The target is thioredoxin from Orientia: MTKNIIEINDEENFKQEVLLSKNKLILVDFYADWCGPCRQLSPILVEISEELSDKIKIVKINIEKNVQVATDFKIQSIPTLILFSNGDAVSREVGGKSKQDIIDWISNYVTPYK

The starting antibody Fv, with each chain numbered sequentially: VH: QVQLQESGPGLVKPSETLSLTCTVSGFSGKYQRNHWVRQAPGKGLEWLGVILDEGLTSYNTPFTSRLTISVDTSKNQFSLKLSSVTAADTAVYYCARTGIETDPHWGQGTLVTVSS VL: EIVLTQSPDFQSVTPKEKVTITCRASQSALWSLHWYQQKPDQSPKLLIKHINTLASGIPSRFSGSGSGTDFTLTINSLEAEDAATYYCQQSNFVLSTFGQGTKLEIK

Predicted complex (target, then binder):
């Protein structure tokens, strides 16, 4: 993980880093170590976190280590990406995605240029 | 379906404590936020604060010294106490409950008048 | 601590006309800008969530738009029942702020 991507360790950490965050759009990646598409997605998220660092915060959560959070958000397949804005889940995307698909999706939720 | 109902005294004397309870019925998911909002007669909506079911609170800045919000999940209730009230605290008080991916539910509101 | 300023404070409108109400935030509201309708002696009713998403049961004549600090509620063909006070709201998980309100009356 880079310094721009946060790994969630428990439910309190999830609340602090995702729900209580007030400054940026939060992209949450629900994954597992055995998930091939999740491993392919990981370096893409690193690139995005660097390119959009002023607009988004990226968080990763291993569903096997955080079973209750995964259950609470009804994670039925992985990877699942959920965008949070000020504590609300505003959109989700399921399955492996290209970098450009993820950027296009995120761009619908960030403030466009003036 | 989720329903909220405010209850408490409608008249409070100046300098005393205003106390209200909101009773929640119906299904309720995790990460629910329990809010108090008020509206002085003829004025706009003013958010007072929130408590999560697990007890985390956050208050609007002007109220931090006077406001206490509490929750009793065994009774499906959350409460507001506002100390040292004046006539400026006369308002309709609403409770509201919000989830992460659901629309909010509001109580009907209850008028509290601060008068001697 | 976002301050929301609505415009106008009051508008007298004719049925079937298009009405716009604006909300300006003192700093970026991101995606967490919502619109409420309130009629006399009633609780606030959510109309639009997350800038442009209609809340459940809200007629399609209502729409929201905007980004950054400038947001608009539009009523495309005003009906008599739309006479009400309208509030924008910015929220996060533990904080919330309302605009001062815009009152619409029917001519």
């Amino acid at each position: 993980m880079t310094k721009n991507i946060i790994e969630i360790n428990d439910e309190e950490n999830f609340k602090q880093e995702v729900l209580l965050s007030k400054n940026k759009l939060i992209l949450v990646d629900f994954y597992a170590d055995w998930c091939g598409p999740c491993r392919q997605l990981s370096p893409i998220l690193v690139e995005i976190s660097e390119e959009l660092s002023d607009k988004i915060k990226i968080v990763k959560i291993n569903i096997e280590k955080n079973v209750q959070v995964a259950t609470d958000f009804k994670i039925q397949s992985i990877p699942t990406l959920i965008l949070f804005s000020n504590g609300d889940a505003v959109s989700r995307e399921v399955g492996g995605k290209s970098k450009q698909d993820i950027i296009d999706w995120i761009s619908n939720y960030v403030t466009p240029y003036k | 379906q989720v329903q909220l109902q405010e209850s408490g005294p409608g008249l409070v004397k100046p300098s005393e404590t205003l106390s209200l309870t909101c009773t929640v019925s119906g299904f309720s998911g995790k990460y629910q936020r329990n809010h108090w909002v008020r509206q002085a007669p003829g004025k706009g909506l003013e958010w007072l604060g929130v408590i999560l079911d697990e007890g985390l609170t956050s208050y609007n800045t002007p109220f931090t010294s006077r406001l206490t919000i509490s929750v009793d999940t065994s009774k499906n209730q959350f409460s507001l106490k506002l100390s040292s009230v004046t006539a400026a605290d006369t308002a309709v008080y609403y409770c509201a409950r919000t989830g992460i991916e659901t629309d909010p539910h509001w109580g009907q509101g209850t008028l509290v008048t601060v008068s001697s | 601590e976002i301050v929301l300023t609505q415009s106008p404070d009051f508008q007298s409108v004719t049925p079937k006309e298009k009405v716009t109400i604006t909300c300006r935030a003192s700093q970026s509201a991101l995606w967490s800008l919502h619109w409420y309708q309130q009629k006399p002696d009633q609780s606030p009713k959510l109309l639009i969530k997350h800038i442009n998403t209609l809340a459940s049961g809200i007629p399609s004549r209502f729409s929201g738009s905007g980004s950054g600090t400038d947001f608009t509620l539009t009523i495309n063909s005003l009906e008599a029942e739309d006479a009400a006070t309208y509030y924008c709201q910015q929220s996060n998980f533990v904080l919330s702020t309302f605009g001062q309100g815009t009152k619409l009356e029917i001519k």

Nothing here is measured in a laboratory; every structure and every effect is a computed prediction.

Round 1 makes heavy-chain Y31->N in CDR-H1. The tyrosine hydrogen-bonds to target E11 and D72 and rests against F14, L19, D72 and F73. The predicted verdict is greatly reduced binding. The variant has no reliable placement on the target, perhaps because asparagine is too short and polar to cover this partly hydrophobic patch.

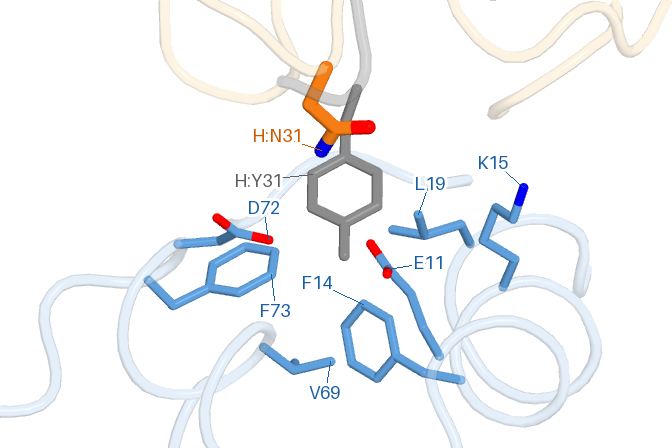
Heavy-chain Y31->N is overlaid on the earlier pose, with the old side chain gray, the new one orange and target residues, including E11, F14 and D72, blue. The close-ups each come from a single predicted structure, whose polar contacts are dashed; the text follows the consensus of the predictions, so the two can differ.

Round 2 tries light-chain F93->W in CDR-L3. The phenylalanine lies against target L19, L20 and G87, and its backbone hydrogen-bonds to that of N86. If tested, this mutation should come out behind the incumbent, the best design so far. Its binding geometry is uncertain, but the larger ring may not fit.

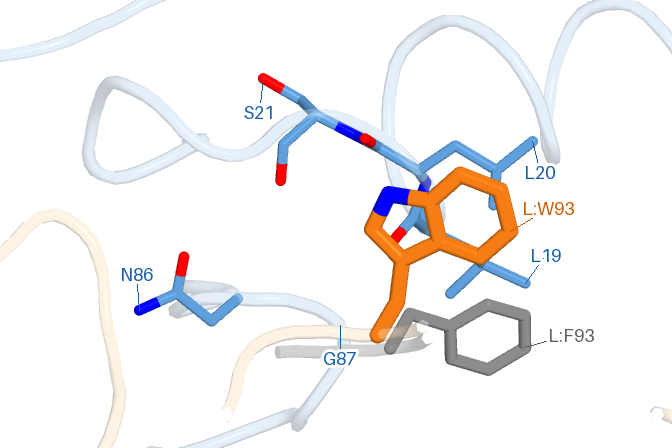
Light-chain F93->W is overlaid on the earlier pose near target L19, L20, N86 and G87.

Round 3 introduces heavy-chain I100->W in CDR-H3, where isoleucine contacts target L19, F73, D88 and A89. Predicted affinity after the mutation is reduced. No dependable pose emerges, and tryptophan plausibly crowds a site that suits a compact hydrophobic group.

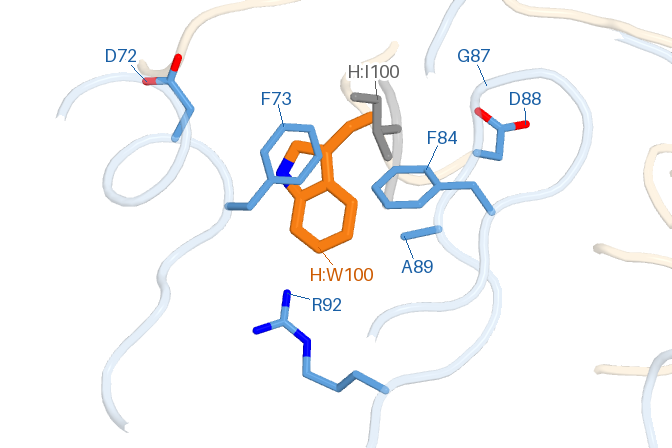
Heavy-chain I100->W is shown with target F73, F84, D88 and A89.

Round 4 makes heavy-chain Y31->L, replacing the ring that spans target E11, F14, L19, D72 and F73. In this binder, the mutation is predicted to impair binding. The new contacts cannot be assigned with confidence. Leucine costs less than asparagine, which suggests that hydrophobic bulk does part of the tyrosine's job.

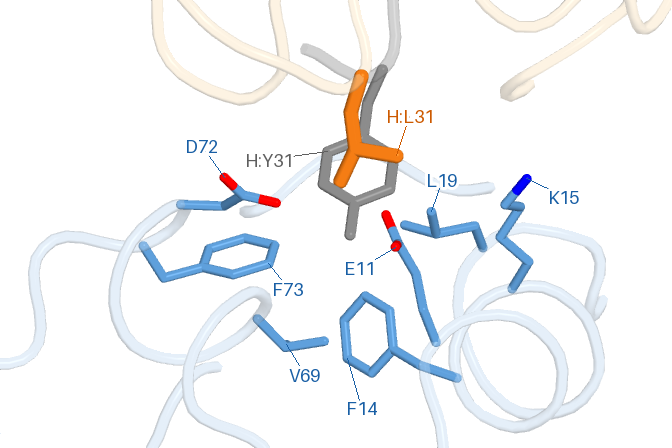
Heavy-chain Y31->L is shown with target E11, F14, L19, D72 and F73.

Round 5 tries light-chain S32->R in CDR-L1, where serine touches and hydrogen-bonds to target N86. Afterward, the binder is expected to show a large loss in affinity relative to the incumbent. The complex is poorly defined, possibly because a long, charged side chain has no room here.

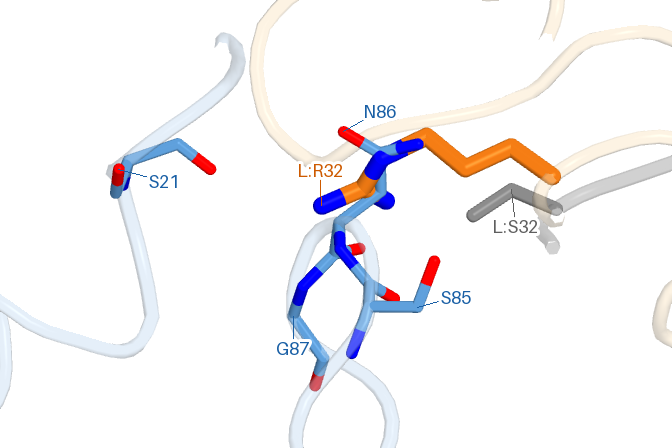
Light-chain S32->R is overlaid on the earlier pose near target S85, N86 and G87.

Round 6 makes light-chain S32->N at the same contact with target N86. The predicted verdict is improved binding, and the variant becomes the incumbent. Asparagine nestles against target S85 and N86, hydrogen-bonding to both backbones and to the side chains of S85 and D88. This network appears to outweigh the loss of the salt bridge from heavy-chain K30 and the hydrogen bond from heavy-chain Y31, both to target D72.

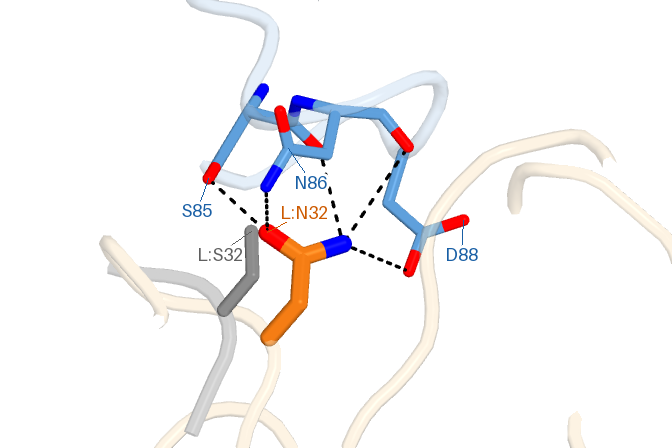
Light-chain S32->N is shown with target S85, N86 and D88.

Round 7 combines light-chain L30->S + N32->Y in CDR-L1. The leucine only grazes target K24, S85 and N86, while the asparagine bonds to S85, N86 and D88. If tested, the pair should come out far behind the incumbent. There is no trustworthy pose to inspect. Losing the asparagine network is a likely cost, although this round cannot separate the mutations.

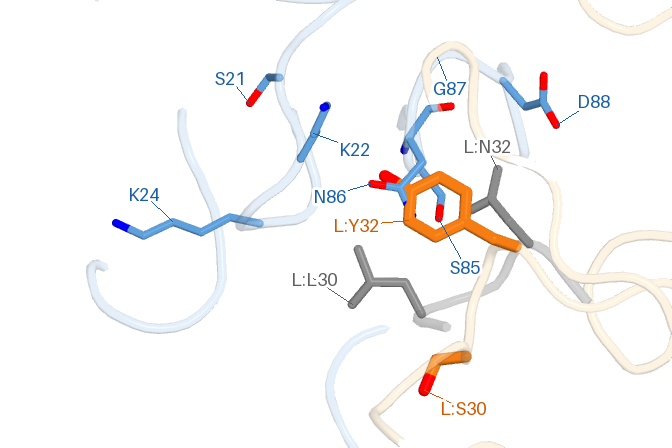
Light-chain L30->S + N32->Y is overlaid on the earlier pose near target K24, S85, N86 and D88.

Round 8 pairs heavy-chain K30->A + light-chain S91->D. The CDR-H1 lysine forms a salt bridge with target E11 and touches D72, and the CDR-L3 serine brushes target N86 and D88. Predicted affinity after the pair is sharply reduced, and the binding mode is unclear. Alanine cannot keep the salt bridge, and aspartate may repel target D88, so either or both could be responsible.

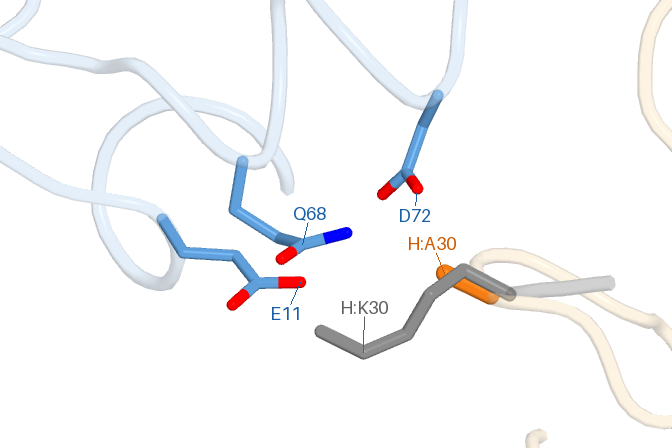
Heavy-chain K30->A is shown with target E11, Q68 and D72.

Round 9 makes light-chain W31->V in CDR-L1. The tryptophan lies against target Y109 and Y113 and hydrogen-bonds to the Y109 backbone, while its own backbone bonds to target S85. Introduced into this binder, the mutation improves predicted binding and is carried forward. Valine keeps only the contact with target Y109, and heavy-chain K30 regains its salt bridge with target D72. A smaller hydrophobic group may let the whole interface settle more comfortably.

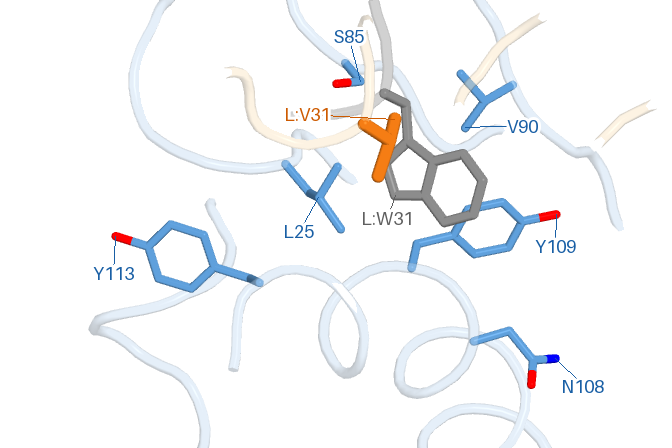
Light-chain W31->V is shown with target S85, V90, Y109 and Y113.

Round 10 tries light-chain L30->D, at a leucine that now rests on target N23 and K24. After this mutation, the binder is expected to lose much affinity relative to the incumbent. Aspartate trades that packing for a hydrogen bond to target N86. It forms no salt bridge with target K24, so its charge probably goes poorly compensated.

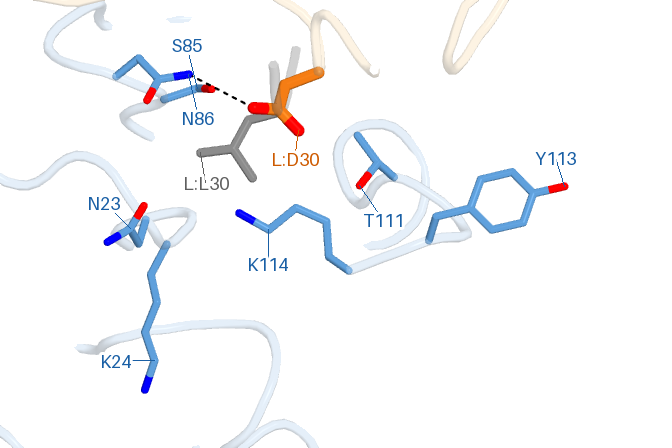
Light-chain L30->D is shown with target N23, K24, S85 and N86.

Round 11 makes light-chain L30->S alone, again replacing the leucine on target N23 and K24. The predicted verdict is reduced binding. Serine also hydrogen-bonds to target N86, at a smaller cost than aspartate. Both results suggest that nonpolar packing is worth more here than that bond.

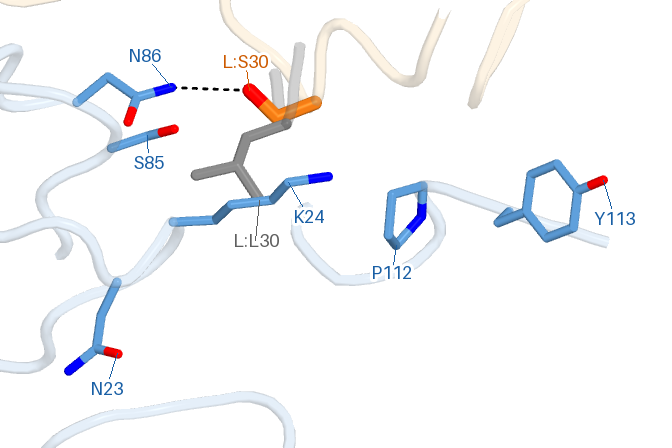
Light-chain L30->S is shown with target N23, K24, S85 and N86.

Round 12 introduces heavy-chain Y31->I. In the incumbent, the tyrosine hydrogen-bonds to target E11 and also contacts F14, L19, D72 and F73. If tested, the variant should fall behind. Isoleucine merely skims target E11, L19 and D72. Heavy-chain K30 loses its salt bridges and heavy-chain I100 its contact with target D88, although light-chain V94 gains packing against target L20. With asparagine and leucine also falling short, the site seems to need tyrosine's reach, ring or hydroxyl.

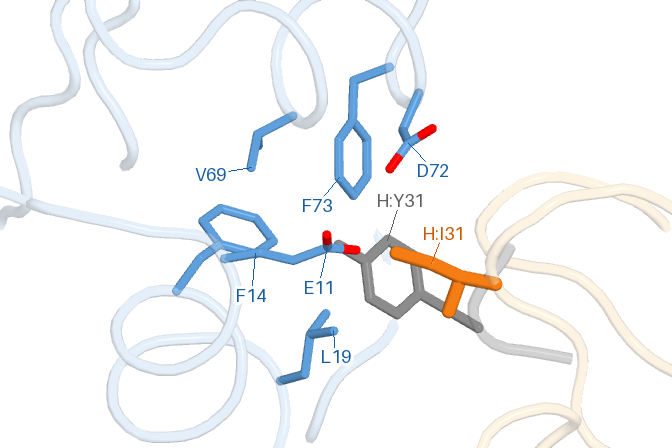
Heavy-chain Y31->I is shown with target E11, F14, L19, D72 and F73.

Round 13 makes light-chain N32->L, where the asparagine hydrogen-bonds to target S85, N86 and D88. Computed affinity after the mutation is greatly reduced, and the variant has no reliable pose. Leucine is close to asparagine in size but lacks its amide, which points to hydrogen bonding as the requirement.

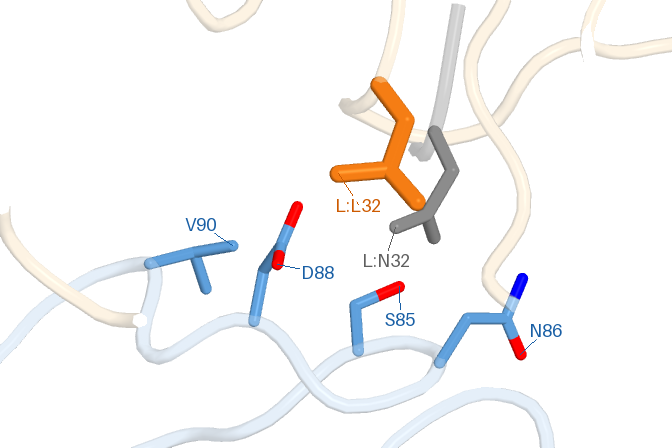
Light-chain N32->L is shown with target S85, N86, D88 and V90.

Round 14 combines heavy-chain E54->D + light-chain V94->D. The CDR-H2 glutamate forms a salt bridge with target K15, and the CDR-L3 valine makes only glancing contact with target L20. Introduced together, the mutations improve predicted binding, and both enter the incumbent. Heavy-chain D54 keeps the bridge, while light-chain D94 meets target K22 and forms a new one.

Elsewhere, heavy-chain Y31 recovers its hydrogen bond to target D72, heavy-chain R33 bonds to the backbone of target G87, and light-chain V31 reaches target V90. Packing is lost between heavy-chain Y31 and target F14, and between light-chain F93 and target L19. The added charge pair is a plausible reason for the gain, but neither mutation is tested alone.

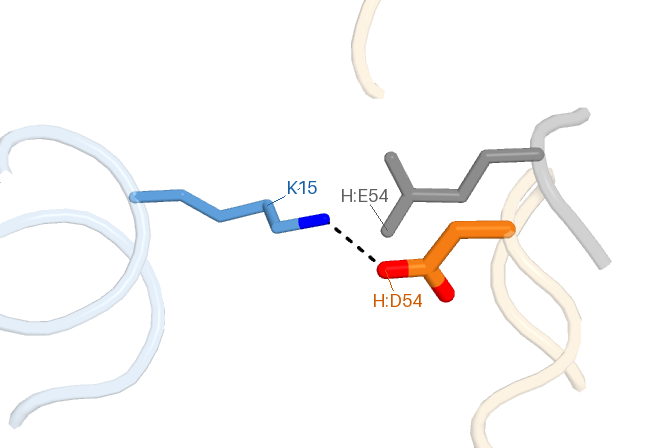
Heavy-chain E54->D is shown with target K15.

Round 15 tries light-chain V31->T, where valine sits against target V90 and Y109. Afterward, the binder is expected to show far less affinity than the incumbent. Threonine keeps the Y109 contact and hydrogen-bonds to target S85 through its side chain and backbone, but leaves V90. Light-chain F93 shifts from target K22 to L19, light-chain D94 picks up target L20, and heavy-chain Y31 regains target F14. Since threonine and valine have nearly the same shape, the likely penalty is a hydroxyl in hydrophobic surroundings, though the contacts do not explain so large a drop.

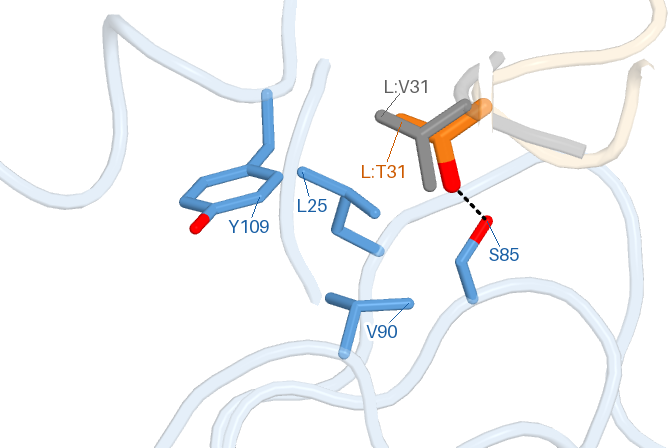
Light-chain V31->T is shown with target L25, S85, V90 and Y109.

Round 16 makes heavy-chain K30->H, replacing the lysine that forms salt bridges with target E11 and D72. The predicted verdict is essentially unchanged binding, and the incumbent stays. Histidine touches and hydrogen-bonds to target D72, while heavy-chain Y31 gains contact with target K15 and light-chain V31 loses target V90. The new interactions may roughly repay the lost ones.

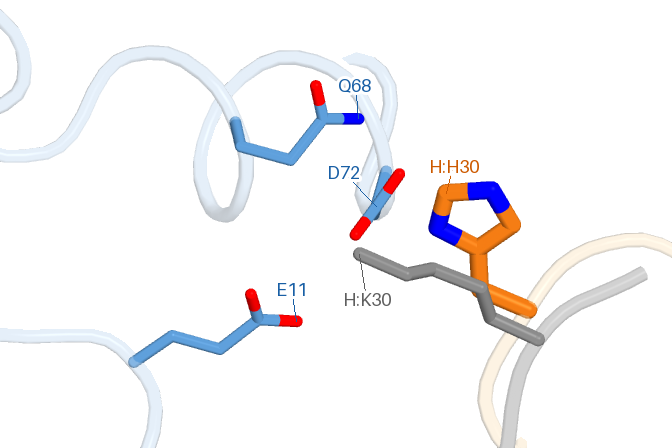
Heavy-chain K30->H is shown with target E11, Q68 and D72.

Round 17 introduces heavy-chain L52->I in CDR-H2, where leucine only just reaches target L20. If tested, it should come out behind the incumbent. Isoleucine makes no consistent contact with the target. Heavy-chain R33 loses its bond to target G87, light-chain V31 loses target V90, and light-chain F93 moves from target K22 to L19. The effect is probably indirect, with branching nearer the backbone perhaps disturbing the adjacent loops.

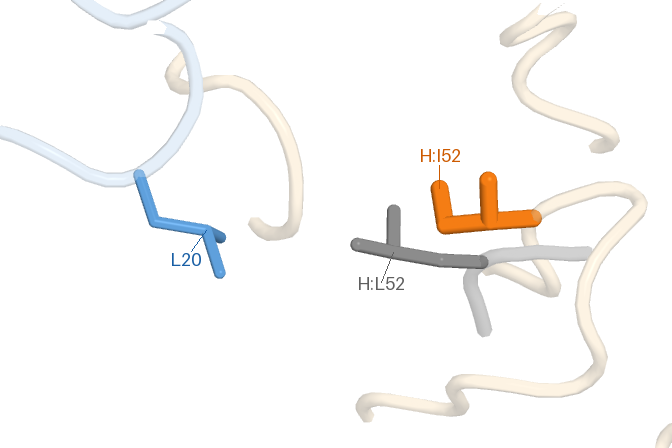
Heavy-chain L52->I is shown with target L20.

The best design overall is the incumbent from round 14, which is predicted to bind far better than the start. It carries heavy-chain E54->D and light-chain W31->V + S32->N + V94->D.

Its sequence is: VH: QVQLQESGPGLVKPSETLSLTCTVSGFSGKYQRNHWVRQAPGKGLEWLGVILDDGLTSYNTPFTSRLTISVDTSKNQFSLKLSSVTAADTAVYYCARTGIETDPHWGQGTLVTVSS VL: EIVLTQSPDFQSVTPKEKVTITCRASQSALVNLHWYQQKPDQSPKLLIKHINTLASGIPSRFSGSGSGTDFTLTINSLEAEDAATYYCQQSNFDLSTFGQGTKLEIK

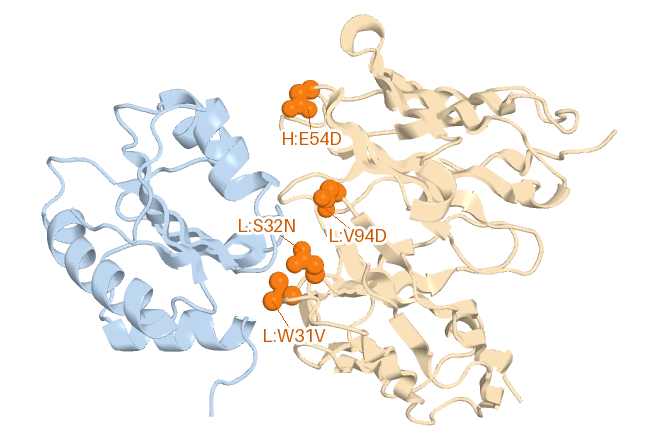
The final complex shows the target in pale blue and the binder in pale orange, with side chains that differ from the start as orange spheres.

Against this target, the predictions favor a closely matched CDR-L1. Light-chain position 32 does best with asparagine, whose amide bonds to target S85, N86 and D88. Light-chain position 31 prefers a small hydrophobic group against target V90 and Y109, and light-chain position 30 prefers leucine against target N23 and K24. The other packing positions to preserve are heavy-chain Y31 by target E11, L19 and D72, heavy-chain I100 among target L19, F73, F84 and A89, and light-chain F93 on target L20 and K22.

Around these, the favored design pairs opposite charges. Heavy-chain D54 and light-chain D94, adopted together, face target K15 and K22. Heavy-chain K30 faces target E11 and D72, where histidine does about as well. Heavy-chain R33 and light-chain H50 engage target D88, and heavy-chain E101 pairs with target R92, although no round varies these residues.

The predictions disfavor tryptophan at heavy-chain 100 and light-chain 31 and 93, smaller substitutes for heavy-chain Y31, and polar replacements at light-chain 30 and 31. They also disfavor arginine or leucine at light-chain 32, and even the conservative change to isoleucine at heavy-chain 52.